Designing a minibinder against KhpA

A lone tyrosine supplies the only aromatic ring at this site on KhpA, a bacterial RNA-binding protein. The rest of the site is largely helical, with hydrophobic side chains alongside arginines, threonines and glutamines. Every structure and binding effect described here is a computed prediction, not a measurement.

Target sequence: MQRRDGQRPPQRPPRRERPPIDPDLAMNRLATLVRYIAGQLVDDPDAIQVRARRRGRAVILRLSVPHDQLGKVIGREGKIARAIRTMLGIAAVRQGVHASLTIDDQIDAQPTATS

Starting minibinder, 85 residues: GEEEELREKIKEIPVLLARIAKKNGLDKKRRKYFEKPVEKFVESLENASPEEYEEAFYNFVKKVLPFLSKKAREKLLEVLFEEEQ

Predicted structure:
């Protein structure tokens, strides 16, 4: 009876062994990256919202900024938004996940009177 | 194809990081230390394979991290270089 496993010994230790990335950790890291980047583009970093959810290896991020700040995140001809998405994509590959980013101005700015 | 599209998209990242660096106080004395890595990054992409795009990007980010805040440097290192900080 033969068991299949990865018992090949390395000739020397690799610079590191990396356990599989927890997709929830990857999601949180990617959300933090987006929050930092957007925070550096807008006037008030505390006014933005980043929401994240995950479906398997797909990380879905939503960046919401105040309406009057949207242009700063989008940029002329959308160049800033594209750069953010490109950097996010590179980071997502490193984290072993796929990422998408929606940018809007649907800030939840009020406590609701109902619960 | 898609690889050439990624190469063109990656060239927009320096624009983003320059915006952030200027917001973080990039001054005239330090500008060349930001602009030179940008030039090398763009040049390295001209004949790079897709595998080399990521390497060029990581090298570029490492070179320009000092122009970002210390917190930004920590977060980018955590995400792009897998937490070795």
């Amino acid at each position: 009876m033969q068991r299949r496993d990865g018992q090949r010994p390395p000739q020397r230790p690799p610079r590191r062994e990396r356990p599989p990335i927890d997709p929830d950790l990857a999601m949180n890291r990617l959300a933090t990256l987006v929050r930092y980047i957007a925070g550096q583009l807008v006037d008030d970093p505390d006014a933005i919202q980043v929401r994240a959810r995950r479906r398997g290896r797909a990380v879905i991020l939503r960046l919401s900024v105040p309406h009057d700040q949207l242009g700063k995140v989008i940029g002329r001809e959308g160049k800033i938004a594209r750069a953010i998405r490109t950097m996010l994509g590179i980071a997502a590959v490193r984290q072993g996940v796929h990422a998408s980013l929606t940018i809007d101005d649907q800030i939840d700015a009020q406590p609701t009177a109902t619960s | 194809g898609e690889e050439e599209e990624l190469r063109e998209k990656i060239k927009e990242i320096p624009v983003l990081l320059a915006r952030i660096a200027k917001k973080n106080g990039l001054d005239k004395k330090r500008r060349k230390y930001f602009e030179k890595p940008v030039e090398k990054f763009v040049e390295s992409l001209e004949n790079a394979s897709p595998e080399e795009y990521e390497e060029a990007f990581y090298n570029f980010v490492k070179k320009v991290l000092p122009f970002l805040s210390k917190k930004a440097r920590e977060k980018l290192l955590e995400v792009l270089f897998e937490e070795e900080q």

In the starting model, binder helix 1 lies against a surface that includes target Leu41, Arg82 and Met87. Helix 3 brings Phe57 and Tyr58 to target Ile90, and helix 4 runs past target Arg29, Leu33 and the tyrosine, Tyr36. Each variant is made from and compared with the current lead, the best design so far, which at first is the starting design.

1. Binder Glu12 forms a salt bridge with target Arg82, and binder Ile20, also in helix 1, rests against target Gln40. What does Glu12Gln + Ile20Lys do? The variant ranks far worse and is dropped. It has no reliable modelled placement on the target. Glutamine gives up the charge that pairs with arginine, while lysine puts a charge in place of a hydrophobic side chain. Either mutation could be responsible.

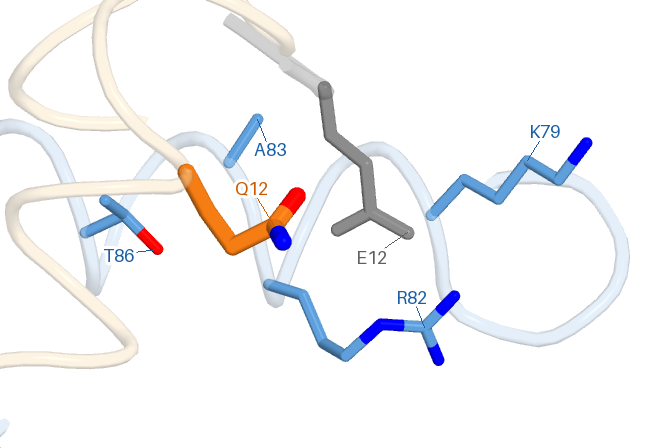
Glu12Gln is overlaid on the current lead's pose, with the old side chain gray, the new one orange, and target Lys79, Arg82, Ala83 and Thr86 blue. These views use one predicted model apiece and draw its polar contacts as dashes; a bond that most other predictions lack is treated as absent in the text.

2. In helix 3, binder Glu54 only grazes target Val93. How does Glu54Asn fare? It is predicted to diminish binding greatly, so glutamate stays. The complex cannot be modelled with confidence, and the slight original contact does not explain why. Asparagine is a poorer helix former than glutamate, so the cost may lie within the binder.

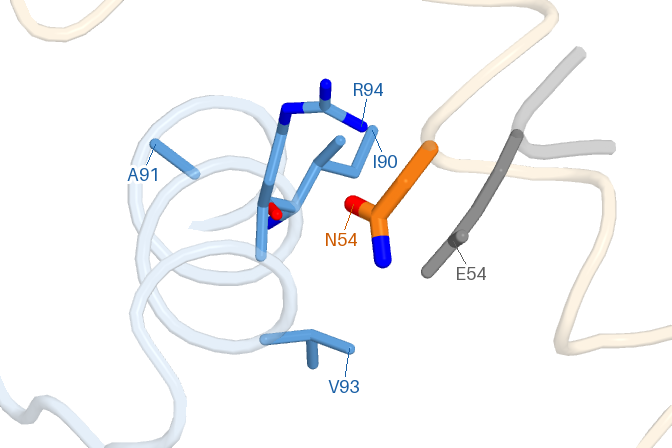
Glu54Asn is shown with target Ile90, Ala91, Val93 and Arg94.

3. What happens with Glu78Ala, at a helix 4 position where the binder's glutamate just brushes target Arg29? The variant ranks far worse and is set aside, with its position on the target left uncertain. Alanine removes a negative charge near an arginine, but so faint a contact does not account for so large a drop.

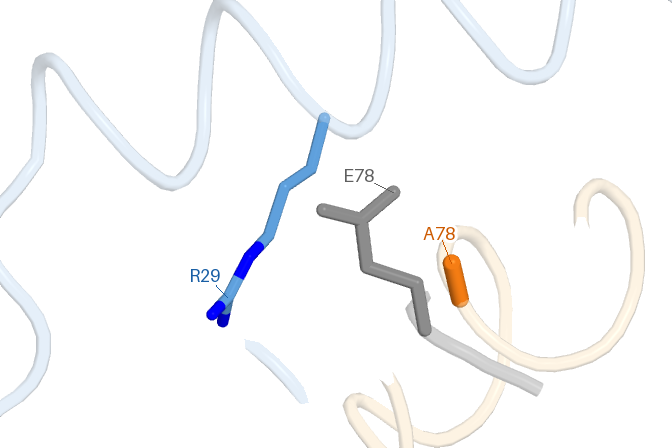
Glu78Ala is overlaid on the current lead's pose beside target Arg29.

4. Leu68Thr + Glu83Gln changes two binder loop residues: Leu68 has no consistent target contact, and Glu83 only just reaches target Arg29. What is the effect? Predicted binding diminishes sharply, and neither mutation is kept. No dependable complex emerges, and the contacts offer little explanation. Threonine might disturb the binder's own packing, or the lost charge might matter.

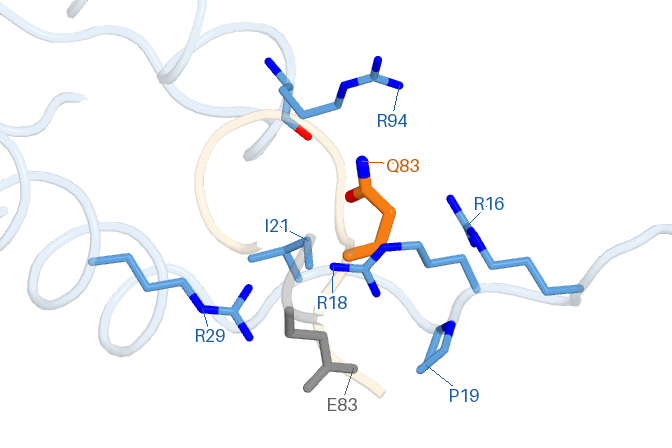
Glu83Gln is overlaid on the current lead's pose near target Arg16, Arg18, Ile21, Arg29 and Arg94.

5. Binder Leu16 nestles among target Ile37, Leu41, Ala83 and Ile84, one helical turn from the salt bridge between binder Glu12 and target Arg82. Where does Glu12Thr + Leu16Lys rank? It ranks far worse, and the current lead stands. The model cannot settle on a bound arrangement. Burying lysine in a hydrophobic patch is probably costly, though the salt bridge is removed too and the effects cannot be separated.

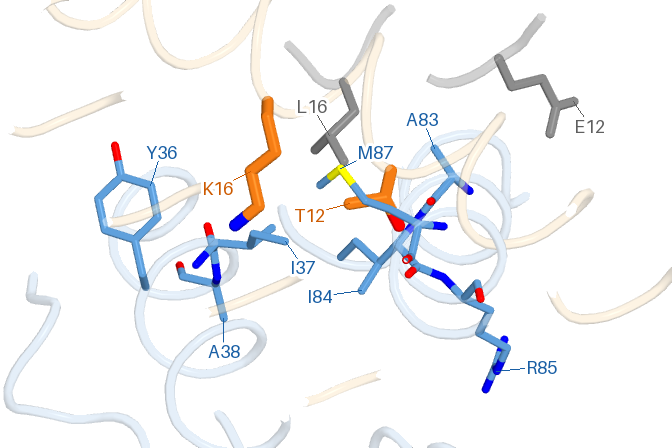
Glu12Thr + Leu16Lys is overlaid on the current lead's pose near target Tyr36, Ile37, Ala83, Ile84 and Met87.

6. Binder Ile20 touches target Gln40, while binder Val79 in helix 4 lies against target Arg29 and Leu33 and makes a backbone hydrogen bond to Gln95. What follows from Ile20Val + Val79Ile? The pair is predicted to diminish binding substantially and is discarded. There is no trustworthy structure to inspect. One side chain loses a carbon and the other gains one, which suggests that at least one position is sensitive to shape.

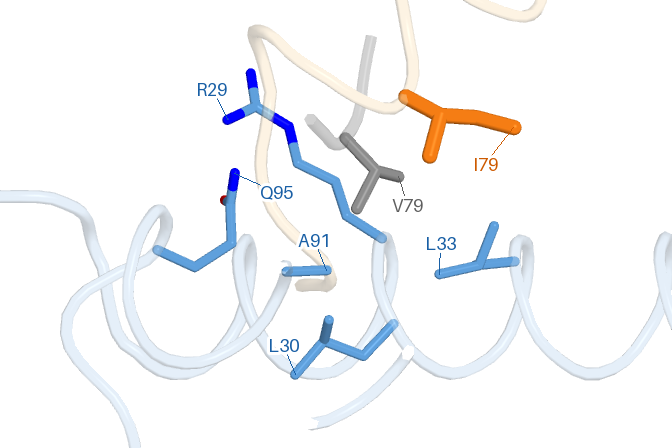
Val79Ile is overlaid on the current lead's pose among target Arg29, Leu30, Leu33, Ala91 and Gln95.

7. Glu78Asp shortens the binder side chain that skims target Arg29 and keeps its charge. How does it compare? It ranks far worse and is not adopted. Its placement is unresolved, so negative charge alone is evidently not enough in this design. Aspartate suits helices poorly, but that cannot explain the earlier alanine result, and the contacts reveal no shared cause.

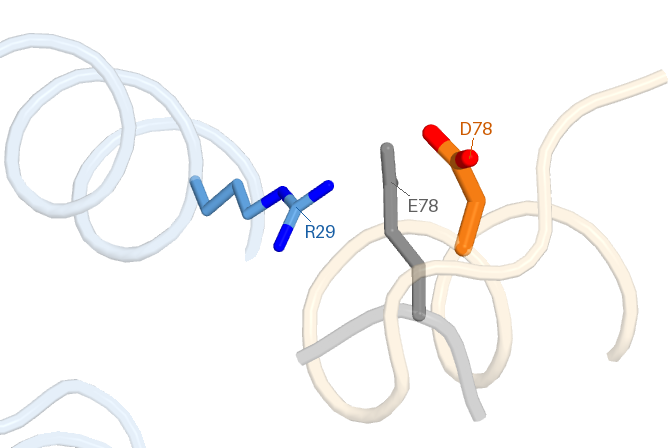
Glu78Asp is shown beside target Arg29.

8. In helix 1, binder Ile13 presses against target Thr86 and Met87. What does Ile13Ala change? Predicted binding diminishes steeply, and isoleucine is retained. The variant yields no convincing complex. Alanine is probably too short to cover the methionine and threonine, leaving a gap in the interface.

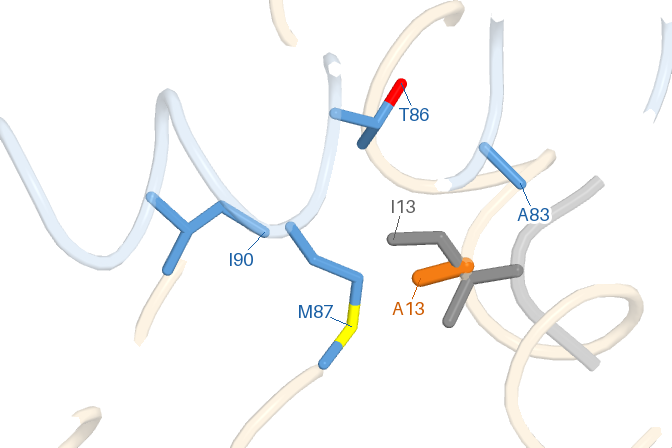
Ile13Ala is shown with target Ala83, Thr86, Met87 and Ile90.

9. On helix 4, binder Ala72 meets target Tyr36, and binder Leu80 contacts target Ala91 and makes a backbone hydrogen bond to Arg94. How does Ala72Gly + Leu80Phe rank? It ranks better and becomes the current lead. Phe80 keeps the leucine's contacts and also reaches target Leu33, Met87 and Ile90, whereas Gly72 hardly meets the tyrosine. Elsewhere, binder Glu78 gains a salt bridge to target Arg29, binder Val79 gains contact with target Ala91, and binder Ile10 loses contact with target Ile90. The larger ring plausibly fills hydrophobic space, although neither mutation is tested alone.

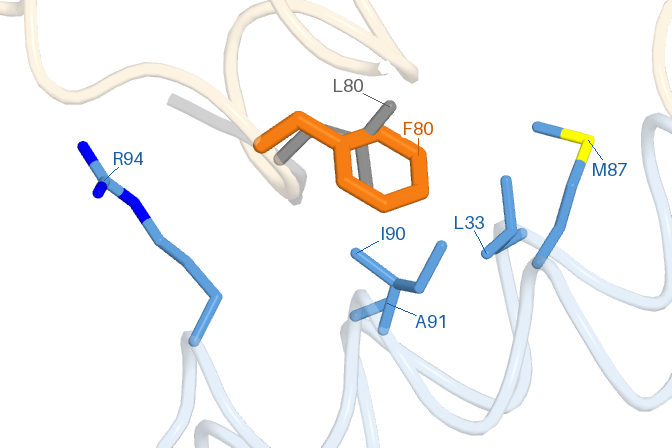
Leu80Phe is shown among target Leu33, Met87, Ile90, Ala91 and Arg94.

10. In the current lead, Lys9 lightly touches target Thr86, and Ile13 still sits against target Thr86 and Met87. What comes of Lys9Arg + Ile13Ala? The variant ranks far worse and is rejected. No reliable bound structure results. Since Ile13Ala alone had the same effect on the starting design, lost packing is the likeliest cause, and the effect of Lys9Arg remains unknown.

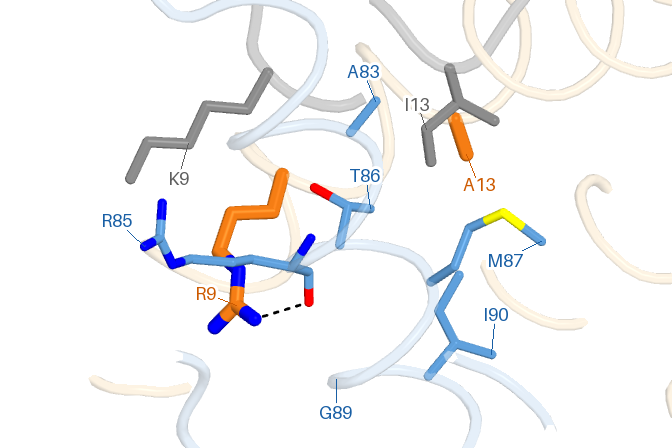
Lys9Arg + Ile13Ala is shown near target Ala83, Arg85, Thr86, Met87 and Ile90.

11. What is the effect of Lys75Val, where the binder's lysine on helix 4 leans on target Thr32? It is predicted to boost binding greatly, and the variant takes over as the current lead. Valine keeps the Thr32 contact and adds target Leu33 and Tyr36, while binder Lys23 loses its packing against target Gln40. A compact, uncharged, branched side chain seems to fit beside the leucine and the aromatic ring better than a long, charged one.

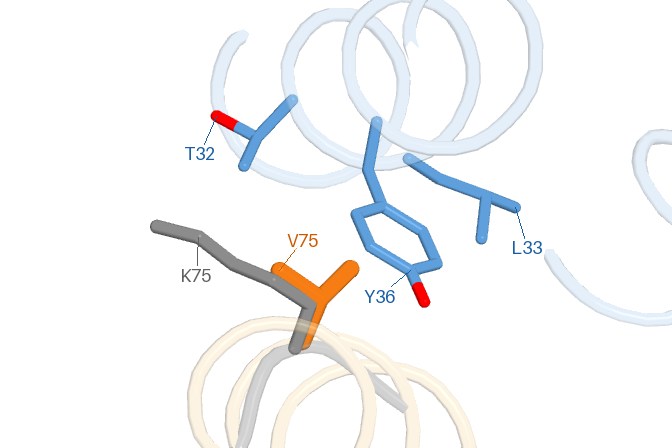
Lys75Val is shown with target Thr32, Leu33 and Tyr36.

12. Binder Glu78 now lies against target Arg29 and forms a salt bridge with it. What does Glu78Ala do in this setting? The ranking is essentially unchanged, and the current lead keeps its glutamate. Alanine makes only glancing contact with target Arg29 and Gln95. Meanwhile binder Lys9 gains contact with target Arg82, and binder Lys23 hydrogen bonds to the backbone of target Gln40. The same mutation was very costly in variant 3, so the improved packing of helix 4 may have made this glutamate dispensable.

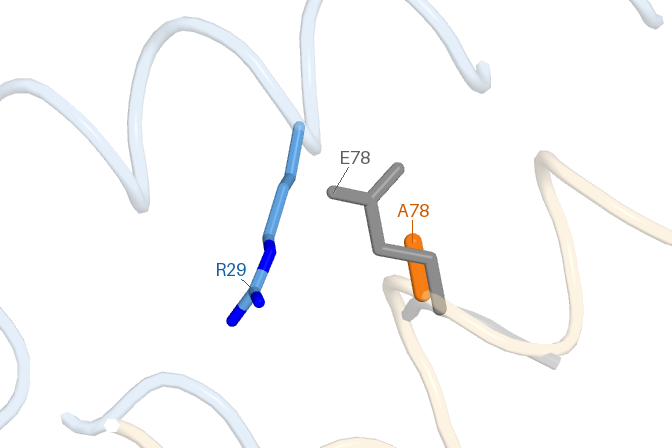
Glu78Ala is shown next to target Arg29.

13. Neither binder Ala48, in a loop, nor binder Arg73, in helix 4, holds a lasting contact with the target. How does Ala48Ser + Arg73Ala fare? It ranks about level with the current lead and is not carried forward. The new residues also stay out of the interface, which probably explains the tolerance. Binder Lys23 again gains a hydrogen bond to the backbone of target Gln40, with no evident benefit.

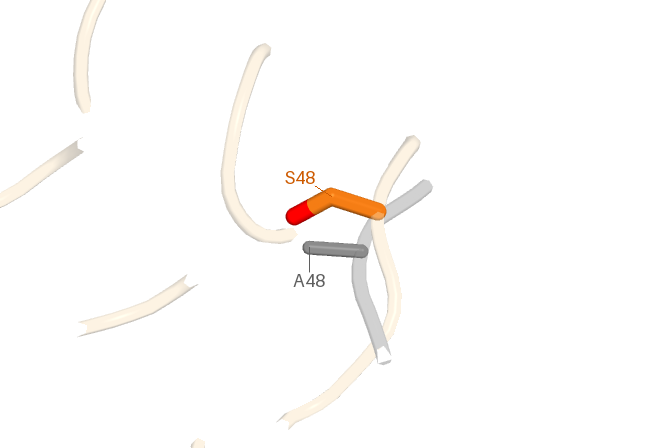
Ala48Ser is shown with no target residue close enough to draw.

14. Lys71Glu reverses the charge of a binder helix 4 residue that has no regular partner on the target. What happens to predicted binding? It stays about the same, so Lys71 remains. The glutamate does settle against target Tyr36, but a charged side chain at the edge of the interface probably gains little from touching the ring.

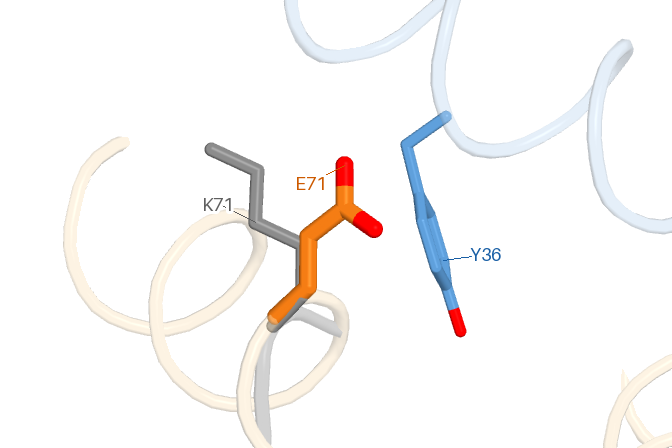
Lys71Glu is shown beside target Tyr36.

15. Binder Glu84, in the C-terminal loop, makes no persistent target contact. Where does Glu84Lys rank? It roughly ties with the current lead, which is kept. The lysine touches target Ile21 but also approaches the positive charge of target Arg18. Packing and repulsion may cancel, or the chain end may be too mobile for either to matter.

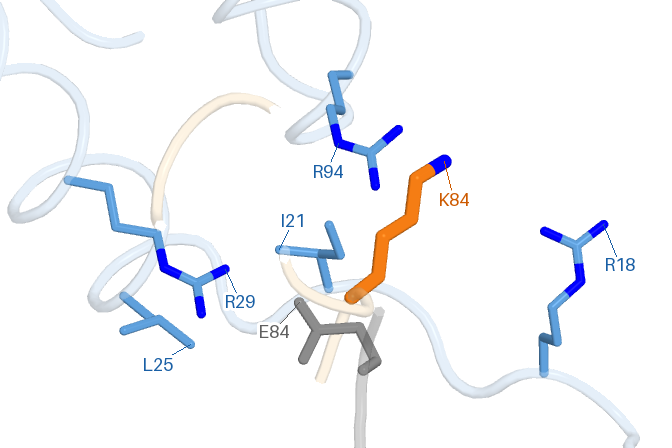
Glu84Lys is shown near target Arg18, Ile21, Leu25, Arg29 and Arg94.

16. What does Leu16Asp do at the binder position surrounded by target Ile37, Leu41, Ala83 and Ile84? It is predicted to diminish binding severely, and leucine stays. The variant cannot be placed on the target with any certainty. Aspartate offers less hydrophobic surface and would have to shed water to enter this patch. Together with variant 5, this suggests that a charge of either sign is unwelcome here.

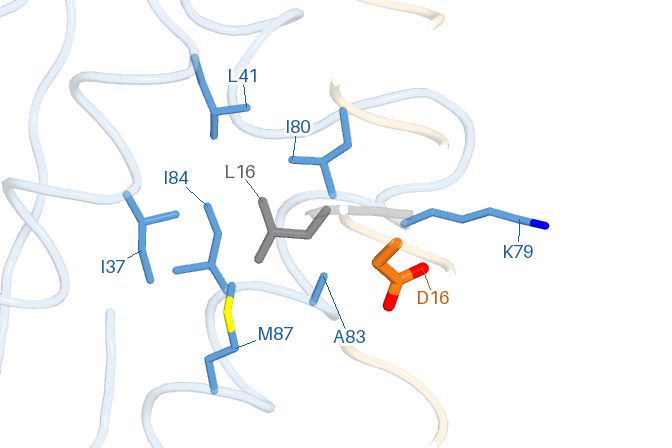
Leu16Asp is shown among target Ile37, Leu41, Ile80, Ala83, Ile84 and Met87.

17. Binder Val75 fits against target Thr32, Leu33 and Tyr36. How does Val75Thr, which swaps a methyl group for a hydroxyl, compare? It ranks much the same, and valine is retained. Threonine holds on to target Thr32 and Leu33 but loses Tyr36. The advantage over lysine therefore probably owes more to a small, uncharged, branched side chain near Leu33 than to the tyrosine contact.

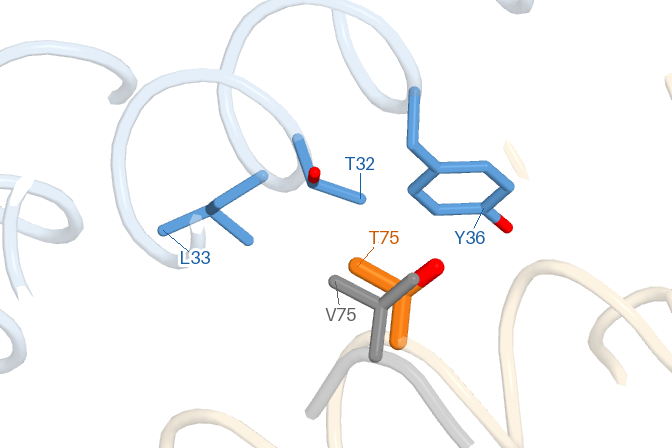
Val75Thr is shown with target Thr32, Leu33 and Tyr36.

The best design overall is variant 11, which carries Ala72Gly + Lys75Val + Leu80Phe. It ranks far better than the starting design, and its interface is predicted with confidence.

Final sequence: GEEEELREKIKEIPVLLARIAKKNGLDKKRRKYFEKPVEKFVESLENASPEEYEEAFYNFVKKVLPFLSKKGREVLLEVFFEEEQ

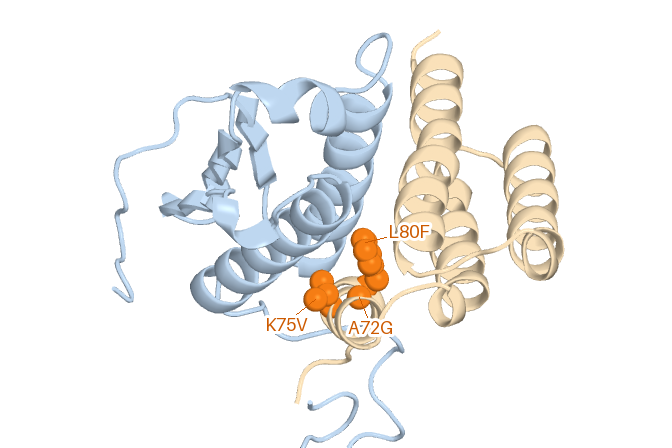
The final complex is shown with the target pale blue, the binder pale orange, and the side chains that differ from the start as orange spheres.

The predictions favor a binder that covers KhpA's hydrophobic helical surface closely. On binder helix 1, they favor substantial nonpolar side chains: Ile13 against target Thr86 and Met87, and Leu16 among target Ile37, Leu41, Ala83 and Ile84. On helix 4, they favor valine or threonine at position 75, against target Thr32 and Leu33. They also favor Phe80, tested only together with Gly72, which reaches target Leu33, Met87, Ile90 and Ala91. Binder Phe57 and Tyr58 help cover target Ile90, though neither is varied. Around this core, the final model pairs binder Glu12 with target Arg82, and binder Glu78 and Glu82 with target Arg29, although alanine serves about as well at position 78 in that design.

The predictions argue against shrinking binder position 13 to alanine, placing a charge at 16, or putting asparagine at 54. Paired mutations suggest, less firmly, keeping the acid at 12 and the shapes of Ile20 and Val79. Even positions with little target contact call for care, since a mutation tolerated in one design can be costly in another.